# Designing a minibinder for a TonB-dependent receptor plug domain

A tyrosine sits between an arginine and a histidine on one strand of our target, a TonB-dependent receptor plug domain-containing protein from Gemmatimonadota. That ring marks one end of the site, and a short helical stretch marks the other. The structures here are predictions, and each outcome comes from comparing modelled interfaces, with nothing measured.

Target sequence: MRMNMLRMIAVMAFALAACGPAGTSAPGRGNSRLITEQEIQESPTTNLLETVQRLRPGWLTPRYHGGSRGYPAVFVGSQRYGEIDYLRNVETANVREVHFFDPVAASARFGRNVPFGVIQVIVDIGG

Starting binder, 93 residues: QRRRREKEAVAEYLRRRFRRLLRRIRRRAEADGVDAEEYRRFEQYLEDSFESYLRQFRESDLDREDAYEDLADLFADWYDDFEEFLREERRRR

Folding the sequences together gives this model.
Amino acid sequence: MRMNMLRMIAVMAFALAACGPAGTSAPGRGNSRLITEQEIQESPTTNLLETVQRLRPGWLTPRYHGGSRGYPAVFVGSQRYGEIDYLRNVETANVREVHFFDPVAASARFGRNVPFGVIQVIVDIGG
Amino acid sequence: QRRRREKEAVAEYLRRRFRRLLRRIRRRAEADGVDAEEYRRFEQYLEDSFESYLRQFRESDLDREDAYEDLADLFADWYDDFEEFLREERRRR
Repeated sequence: MRMNMLRMIAVMAFALAACGPAGTSAPGRGNSRLITEQEIQESPTTNLLETVQRLRPGWLTPRYHGGSRGYPAVFVGSQRYGEIDYLRNVETANVREVHFFDPVAASARFGRNVPFGVIQVIVDIGG
Repeated sequence: QRRRREKEAVAEYLRRRFRRLLRRIRRRAEADGVDAEEYRRFEQYLEDSFESYLRQFRESDLDREDAYEDLADLFADWYDDFEEFLREERRRR
């Protein structure tokens, strides 16, 4: 317990120092774990992998779990569709918003088969 | 151009911060007595992940503040990864 508190304190202090000391009067993206409908519509990209690459590149880095590395799973709504390369097949015209869940949040929402997190695509179901 | 120059300045700052993180976790790994070869493999994962982020950042639309926010999130994740690595090494001993 005490070791965990010291680690958490160190991480928090380090993260605060990383928040950029100069001139942050307003948040850049507002929410780093969400690509909004407005952001998607304003992006010149036509496939979702390129959109995420441009707007949320941190979602596309490898993750670590249990001695292994991997990438977030991709969901469309509640259905699992694959890994981050699947995003290349998703046209942005059909996308309402995109969410990122870190491994802890992903496990709570999507179960145990998402050790590297989740990118969830919410699509418009037209007509 | 100016945008490319700005991105490279941010990338250099991020690299300095990353090197500082590596020095801190190396000292903690040494103090904990973990195997040097196992620590080097874990350190290589962090280096690969950081370089992957930098490549993607350079091609992104992010400004400086966005990059700082990403860095904070990545450092938190990497510290969690390091804690997991230490737990695995303690079980092996």

The binder meets the target with its second and third helices and the loop between them. Each mutant is built on the baseline, the best design so far, and compared with it.

1. What does E69Y+E84M do in the third helix? Predicted binding is much weaker. Binder E69 forms a salt bridge with target R29, whereas the tyrosine lies against target A22. Binder E84 touches target Y64 and H65 and hydrogen bonds to the G66 backbone, while methionine keeps only H65. The pose also shifts, and neither mutation can be singled out as the cause.

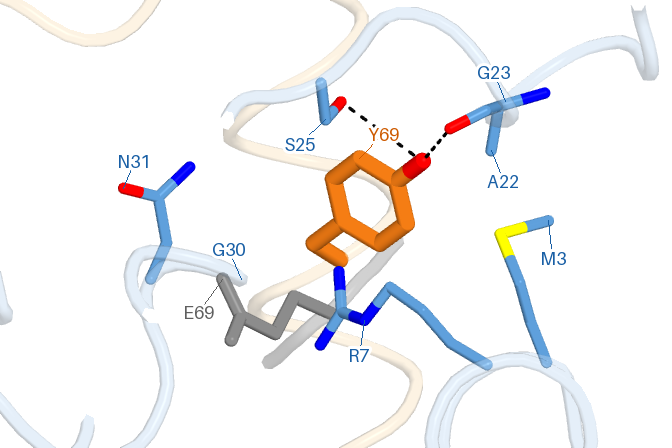
E69Y near target A22, G23 and S25, with the old side chain in gray, the new one in orange and target residues in blue. Each close-up shows one of several predicted models, with close polar atoms joined by dashes; the description keeps to bonds found in a majority of the models.

2. How does L62F+F75L, a trade of leucine and phenylalanine, fare? It is predicted to weaken binding sharply. In the baseline, L62 in the binder's loop rests on target L55 and P57, and F75 in the third helix has no steady target contact. The mutant cannot be placed reliably on the target, so there are no new contacts to interpret.

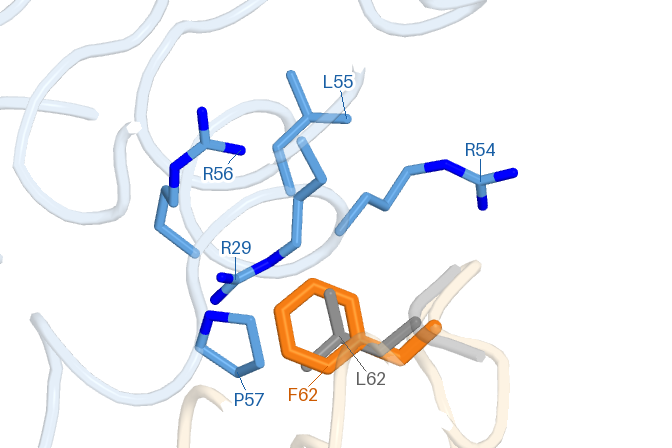
L62F with target R54, L55, R56 and P57.

3. What if the pairing is L62F+R90Q? Again, predicted binding is much weaker. The phenylalanine still reaches target L55 and P57, but the pose shifts and binder D66 stops packing against target R29. Binder position 90 makes no steady contact before or after. Since two mutants share L62F, the ring may be too bulky here, though it is never tested alone.

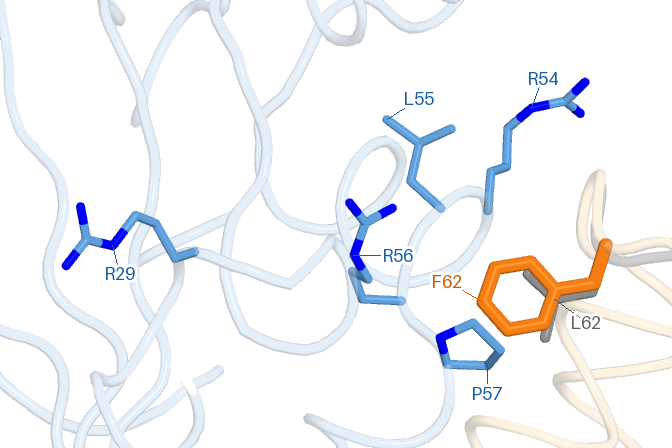
L62F beside target R29, L55 and P57.

4. What about E83M+E84Q, two neighbors in the third helix? This pair is predicted to weaken binding. Glutamine has nearly the shape of glutamate, yet it keeps none of binder E84's contacts with target Y64, H65 and G66. Binder position 83 stays out of the interface. A new salt bridge from binder D80 to target R7 apparently does not compensate.

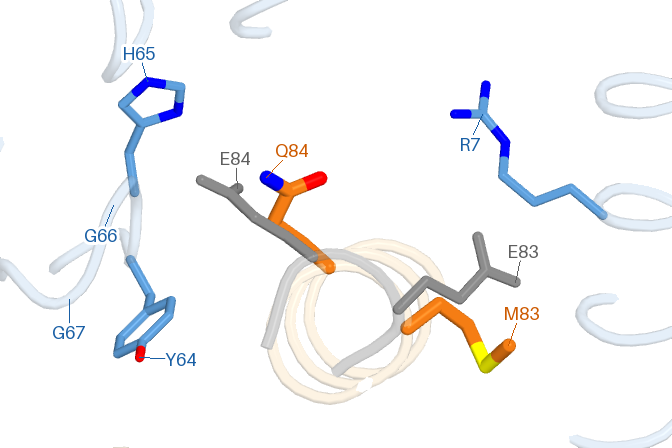
E84Q and E83M with target R7, Y64, H65 and G66.

5. Does S49A, the removal of one hydroxyl from the second helix, matter? Predicted binding is much stronger, and this mutant becomes the baseline. Both serine and alanine sit against target P62. Alanine probably suits the nonpolar proline ring better, and it also favors a helix. The pose shifts, with binder Y45 gaining packing on target P62 and binder D77 on target R63, while binder E84 lets go of target Y64 and G66.

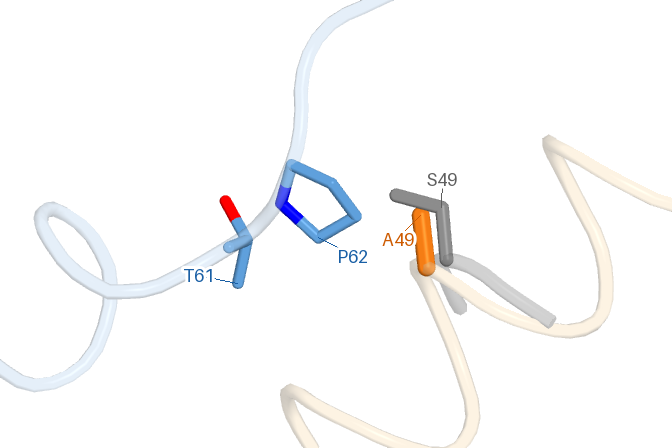
S49A next to target T61 and P62.

6. What happens with D61K+A76L? The model predicts weaker binding. Binder D61, in the loop, packs against target R54, shares a backbone hydrogen bond with it and forms a salt bridge to it. Lysine keeps the first two, but puts a positive charge beside the arginine. That repulsion is a plausible cause, although A76L, which makes no steady target contact, could also contribute.

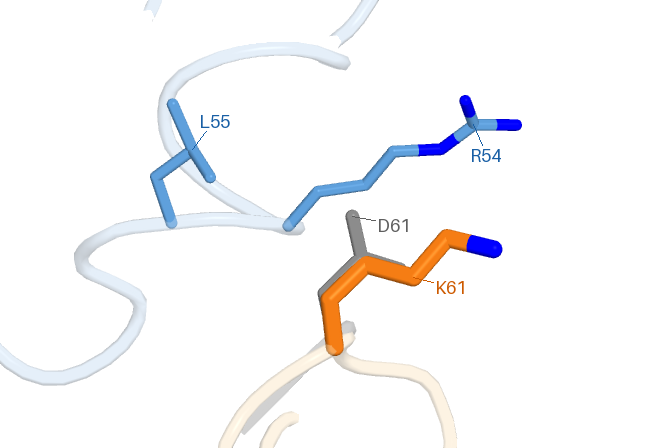
D61K with target R54 and L55.

7. How does the interface respond to R24Y+F42I? Predicted binding is weaker. Binder F42, in the second helix, packs on target Y64, but the isoleucine ends up against target V104 and A108 in a different pose. Position 24, in the binder's first helix, has no steady contact either way. The contact between the two aromatic rings may help hold the original arrangement.

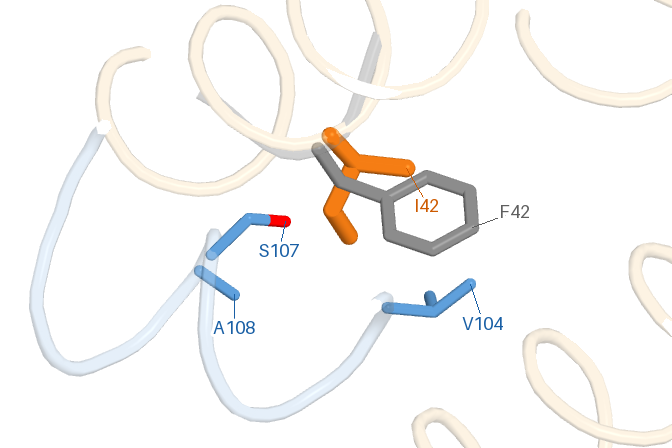
F42I near target V104, S107 and A108, with the old binder laid onto the new pose.

8. What comes of Y45F+Q56N, both in the second helix? The pair is predicted to strengthen binding and is carried forward. Phenylalanine gives up the tyrosine's hydrogen bond to the target P62 backbone, but still packs on P62, R63, Y64 and R69, so the ring seems to be what counts. At binder position 56, the shorter asparagine exchanges packing on target P57 for a hydrogen bond to target Q53. Either mutation could be responsible.

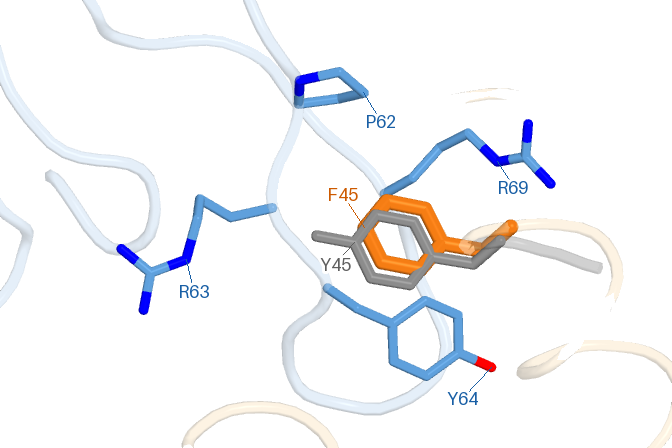
Y45F among target P62, R63, Y64 and R69.

9. What does E69K+E84Y bring? Predicted binding is about the same, so the baseline stays. Lysine loses the salt bridge to target R29, and tyrosine packs on target H65 where the glutamate made a hydrogen bond. Neither acid looks essential in this baseline, even though other replacements at the same positions fared badly in the starting design.

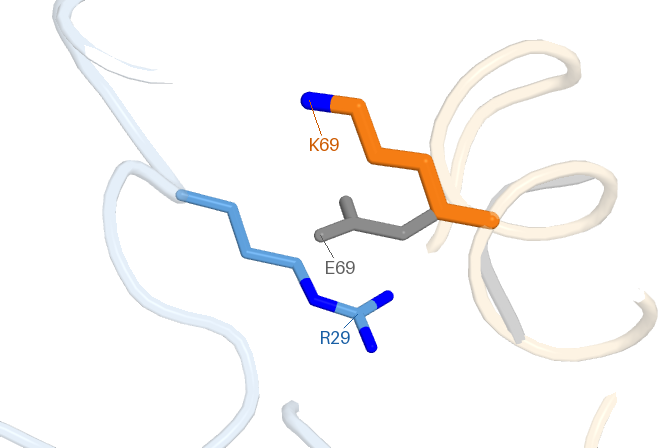
E69K and target R29, with the old binder laid onto the new pose.

10. What is the effect of F45W+L74I? It leaves predicted binding essentially unchanged and is not kept. Tryptophan covers the same target residues as phenylalanine, and isoleucine, in the third helix, rests on target T61 as leucine does. Binder E84 gains contacts around target Y64, while salt bridges to target R69 and R29 disappear. These gains and losses may cancel.

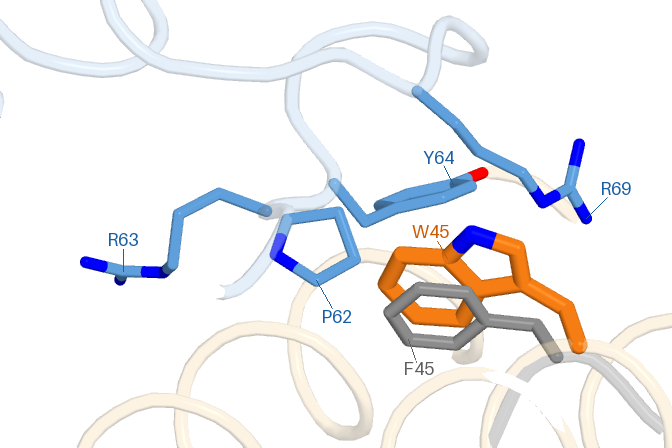
F45W with target P62, R63, Y64 and R69, with the old binder laid onto the new pose.

11. How does S60D+L62E, two more acids in the loop, turn out? Predicted binding becomes far weaker. Binder S60 packs on target R54 and P57, but aspartate only grazes target Q53. Glutamate at binder position 62 keeps target P57 and loses L55. The pose shifts, and binder D61 loses its backbone hydrogen bond to target R54. Even with that arginine nearby, charged groups probably fit poorly against the proline and leucine.

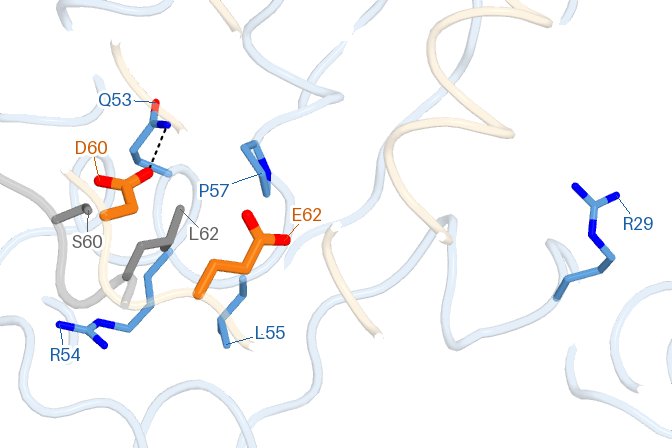
L62E and S60D with target Q53, R54, L55 and P57.

12. What about L74V+D77G, two smaller residues in the third helix? This mutant is predicted to strengthen binding and becomes the baseline. Valine touches target G58 as well as T61. Glycine gives up aspartate's packing and salt bridge with target R63 but keeps the backbone hydrogen bond. Binder D70 now reaches target P57 and G58, while the salt bridges to target R29 go. Less bulk may let the helix settle closer, though the credit belongs to the pair.

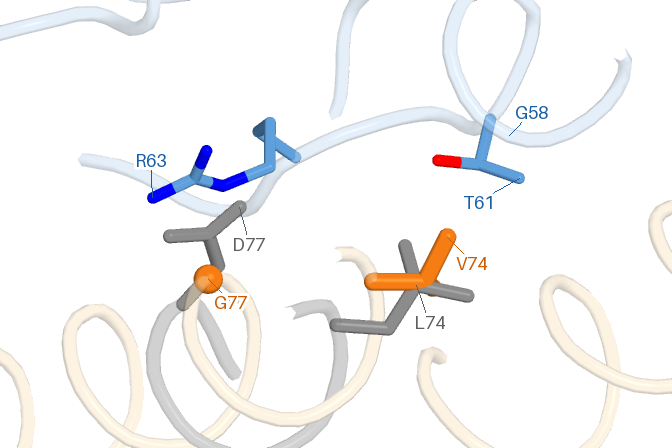
D77G and L74V with target G58, T61 and R63.

13. What follows from F42R+D81H? Predicted binding is far weaker. In the baseline, binder F42 packs on target Y64. Binder D81, in the third helix, packs on target R63 and Y64, forming a salt bridge with the first and a hydrogen bond to the backbone of the second. The mutant has no dependable pose, plausibly because two partners of the same tyrosine change at once.

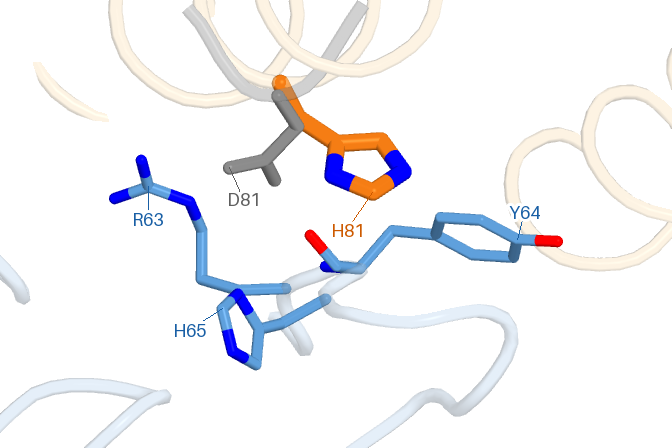
D81H with target R63, Y64 and H65, with the mutant laid onto the earlier design's pose.

14. What does E59R+D61A change? Predicted binding holds about level, and the baseline stays. Arginine, late in the second helix, packs on target Q53 as glutamate does. Alanine loses the salt bridge to target R54 but keeps the packing and backbone hydrogen bond, despite a shift in pose. That salt bridge therefore looks dispensable, and its loss alone probably does not explain the earlier lysine mutant.

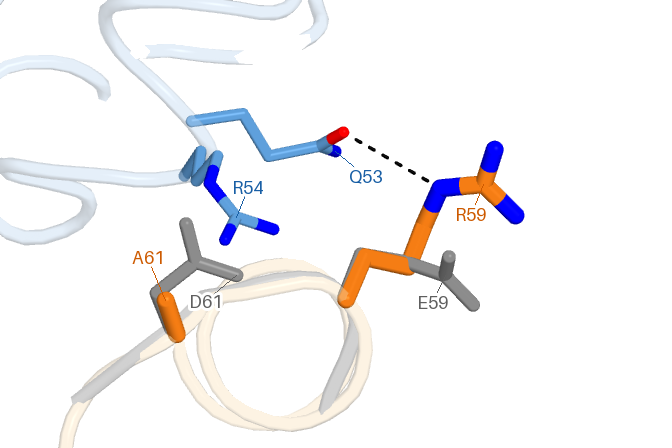
D61A and E59R with target Q53 and R54, with the old binder laid onto the new pose.

15. How does F45Y+D73L compare? It is predicted to weaken binding. The restored hydroxyl hydrogen bonds to the backbone of target P62 and Y64. In the third helix, leucine replaces the aspartate's hydrogen bond to target S32 with packing on target F100, and binder E59 loses touch with target Q53. The contacts do not settle which mutation is responsible, but extra hydrogen bonds evidently do not guarantee a gain.

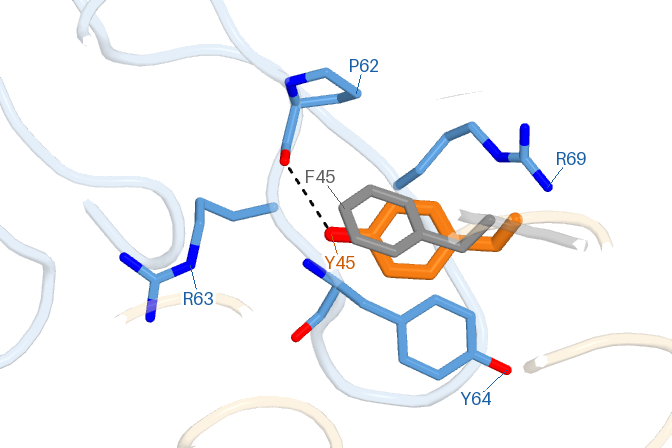
F45Y against target P62, R63, Y64 and R69.

16. What do we get from F57M+E59K in the second helix? There is no clear change in predicted binding, and the pair is not kept. Methionine packs on target P57, which the phenylalanine only brushes, and lysine takes over the contact with target Q53. Binder L62 and W78 also gain packing on target L55 and T61 respectively, without evident benefit.

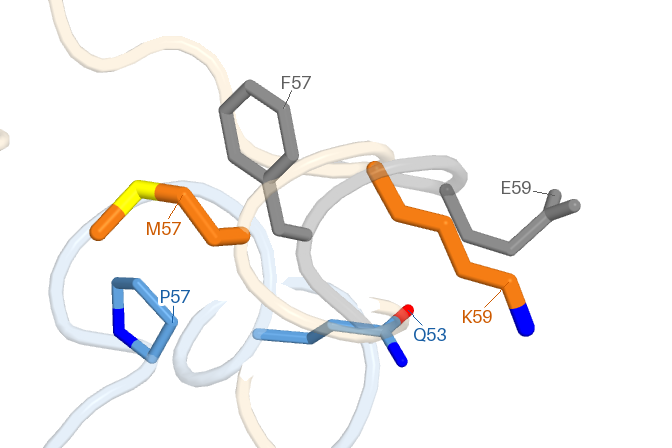
E59K and F57M with target Q53 and P57.

The best design overall is mutant 12, which carries Y45F+S49A+Q56N+L74V+D77G. Its modelled interface is confident, and its predicted binding is much stronger than that of the starting design.

Final sequence: QRRRREKEAVAEYLRRRFRRLLRRIRRRAEADGVDAEEYRRFEQFLEDAFESYLRNFRESDLDREDAYEDLADVFAGWYDDFEEFLREERRRR

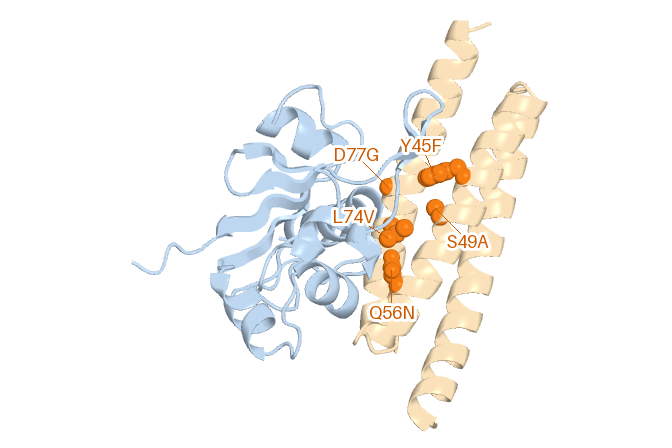
The final complex, with the target in pale blue, the binder in pale orange and side chains that differ from the start as orange spheres.

So what does this target want? The predictions favor a close fit along target P57 to Y64. The clearest preference is for alanine over serine at binder position 49, against target P62, which is the only mutation tested alone. The rest is inferred from pairs and modelled contacts.

Around target R63 and Y64, the predictions favor aromatic rings at binder positions 42 and 45, with no hydroxyl needed at 45, and an aspartate at 81. Small residues at binder 74 and 77 suit the surface by target G58, T61 and R63. Near target Q53 and P57, binder N56 supplies a hydrogen bond and binder Y53 supplies packing. The binder's loop appears to do best with serine at 60, leucine at 62 and a backbone hydrogen bond from 61 to target R54.

Charge seems negotiable at binder 59, 69 and 84. The predictions argue against phenylalanine at binder 62, acids at 60 and 62 together, lysine at 61, and replacing the residues at 42 and 81 that hold the target's tyrosine.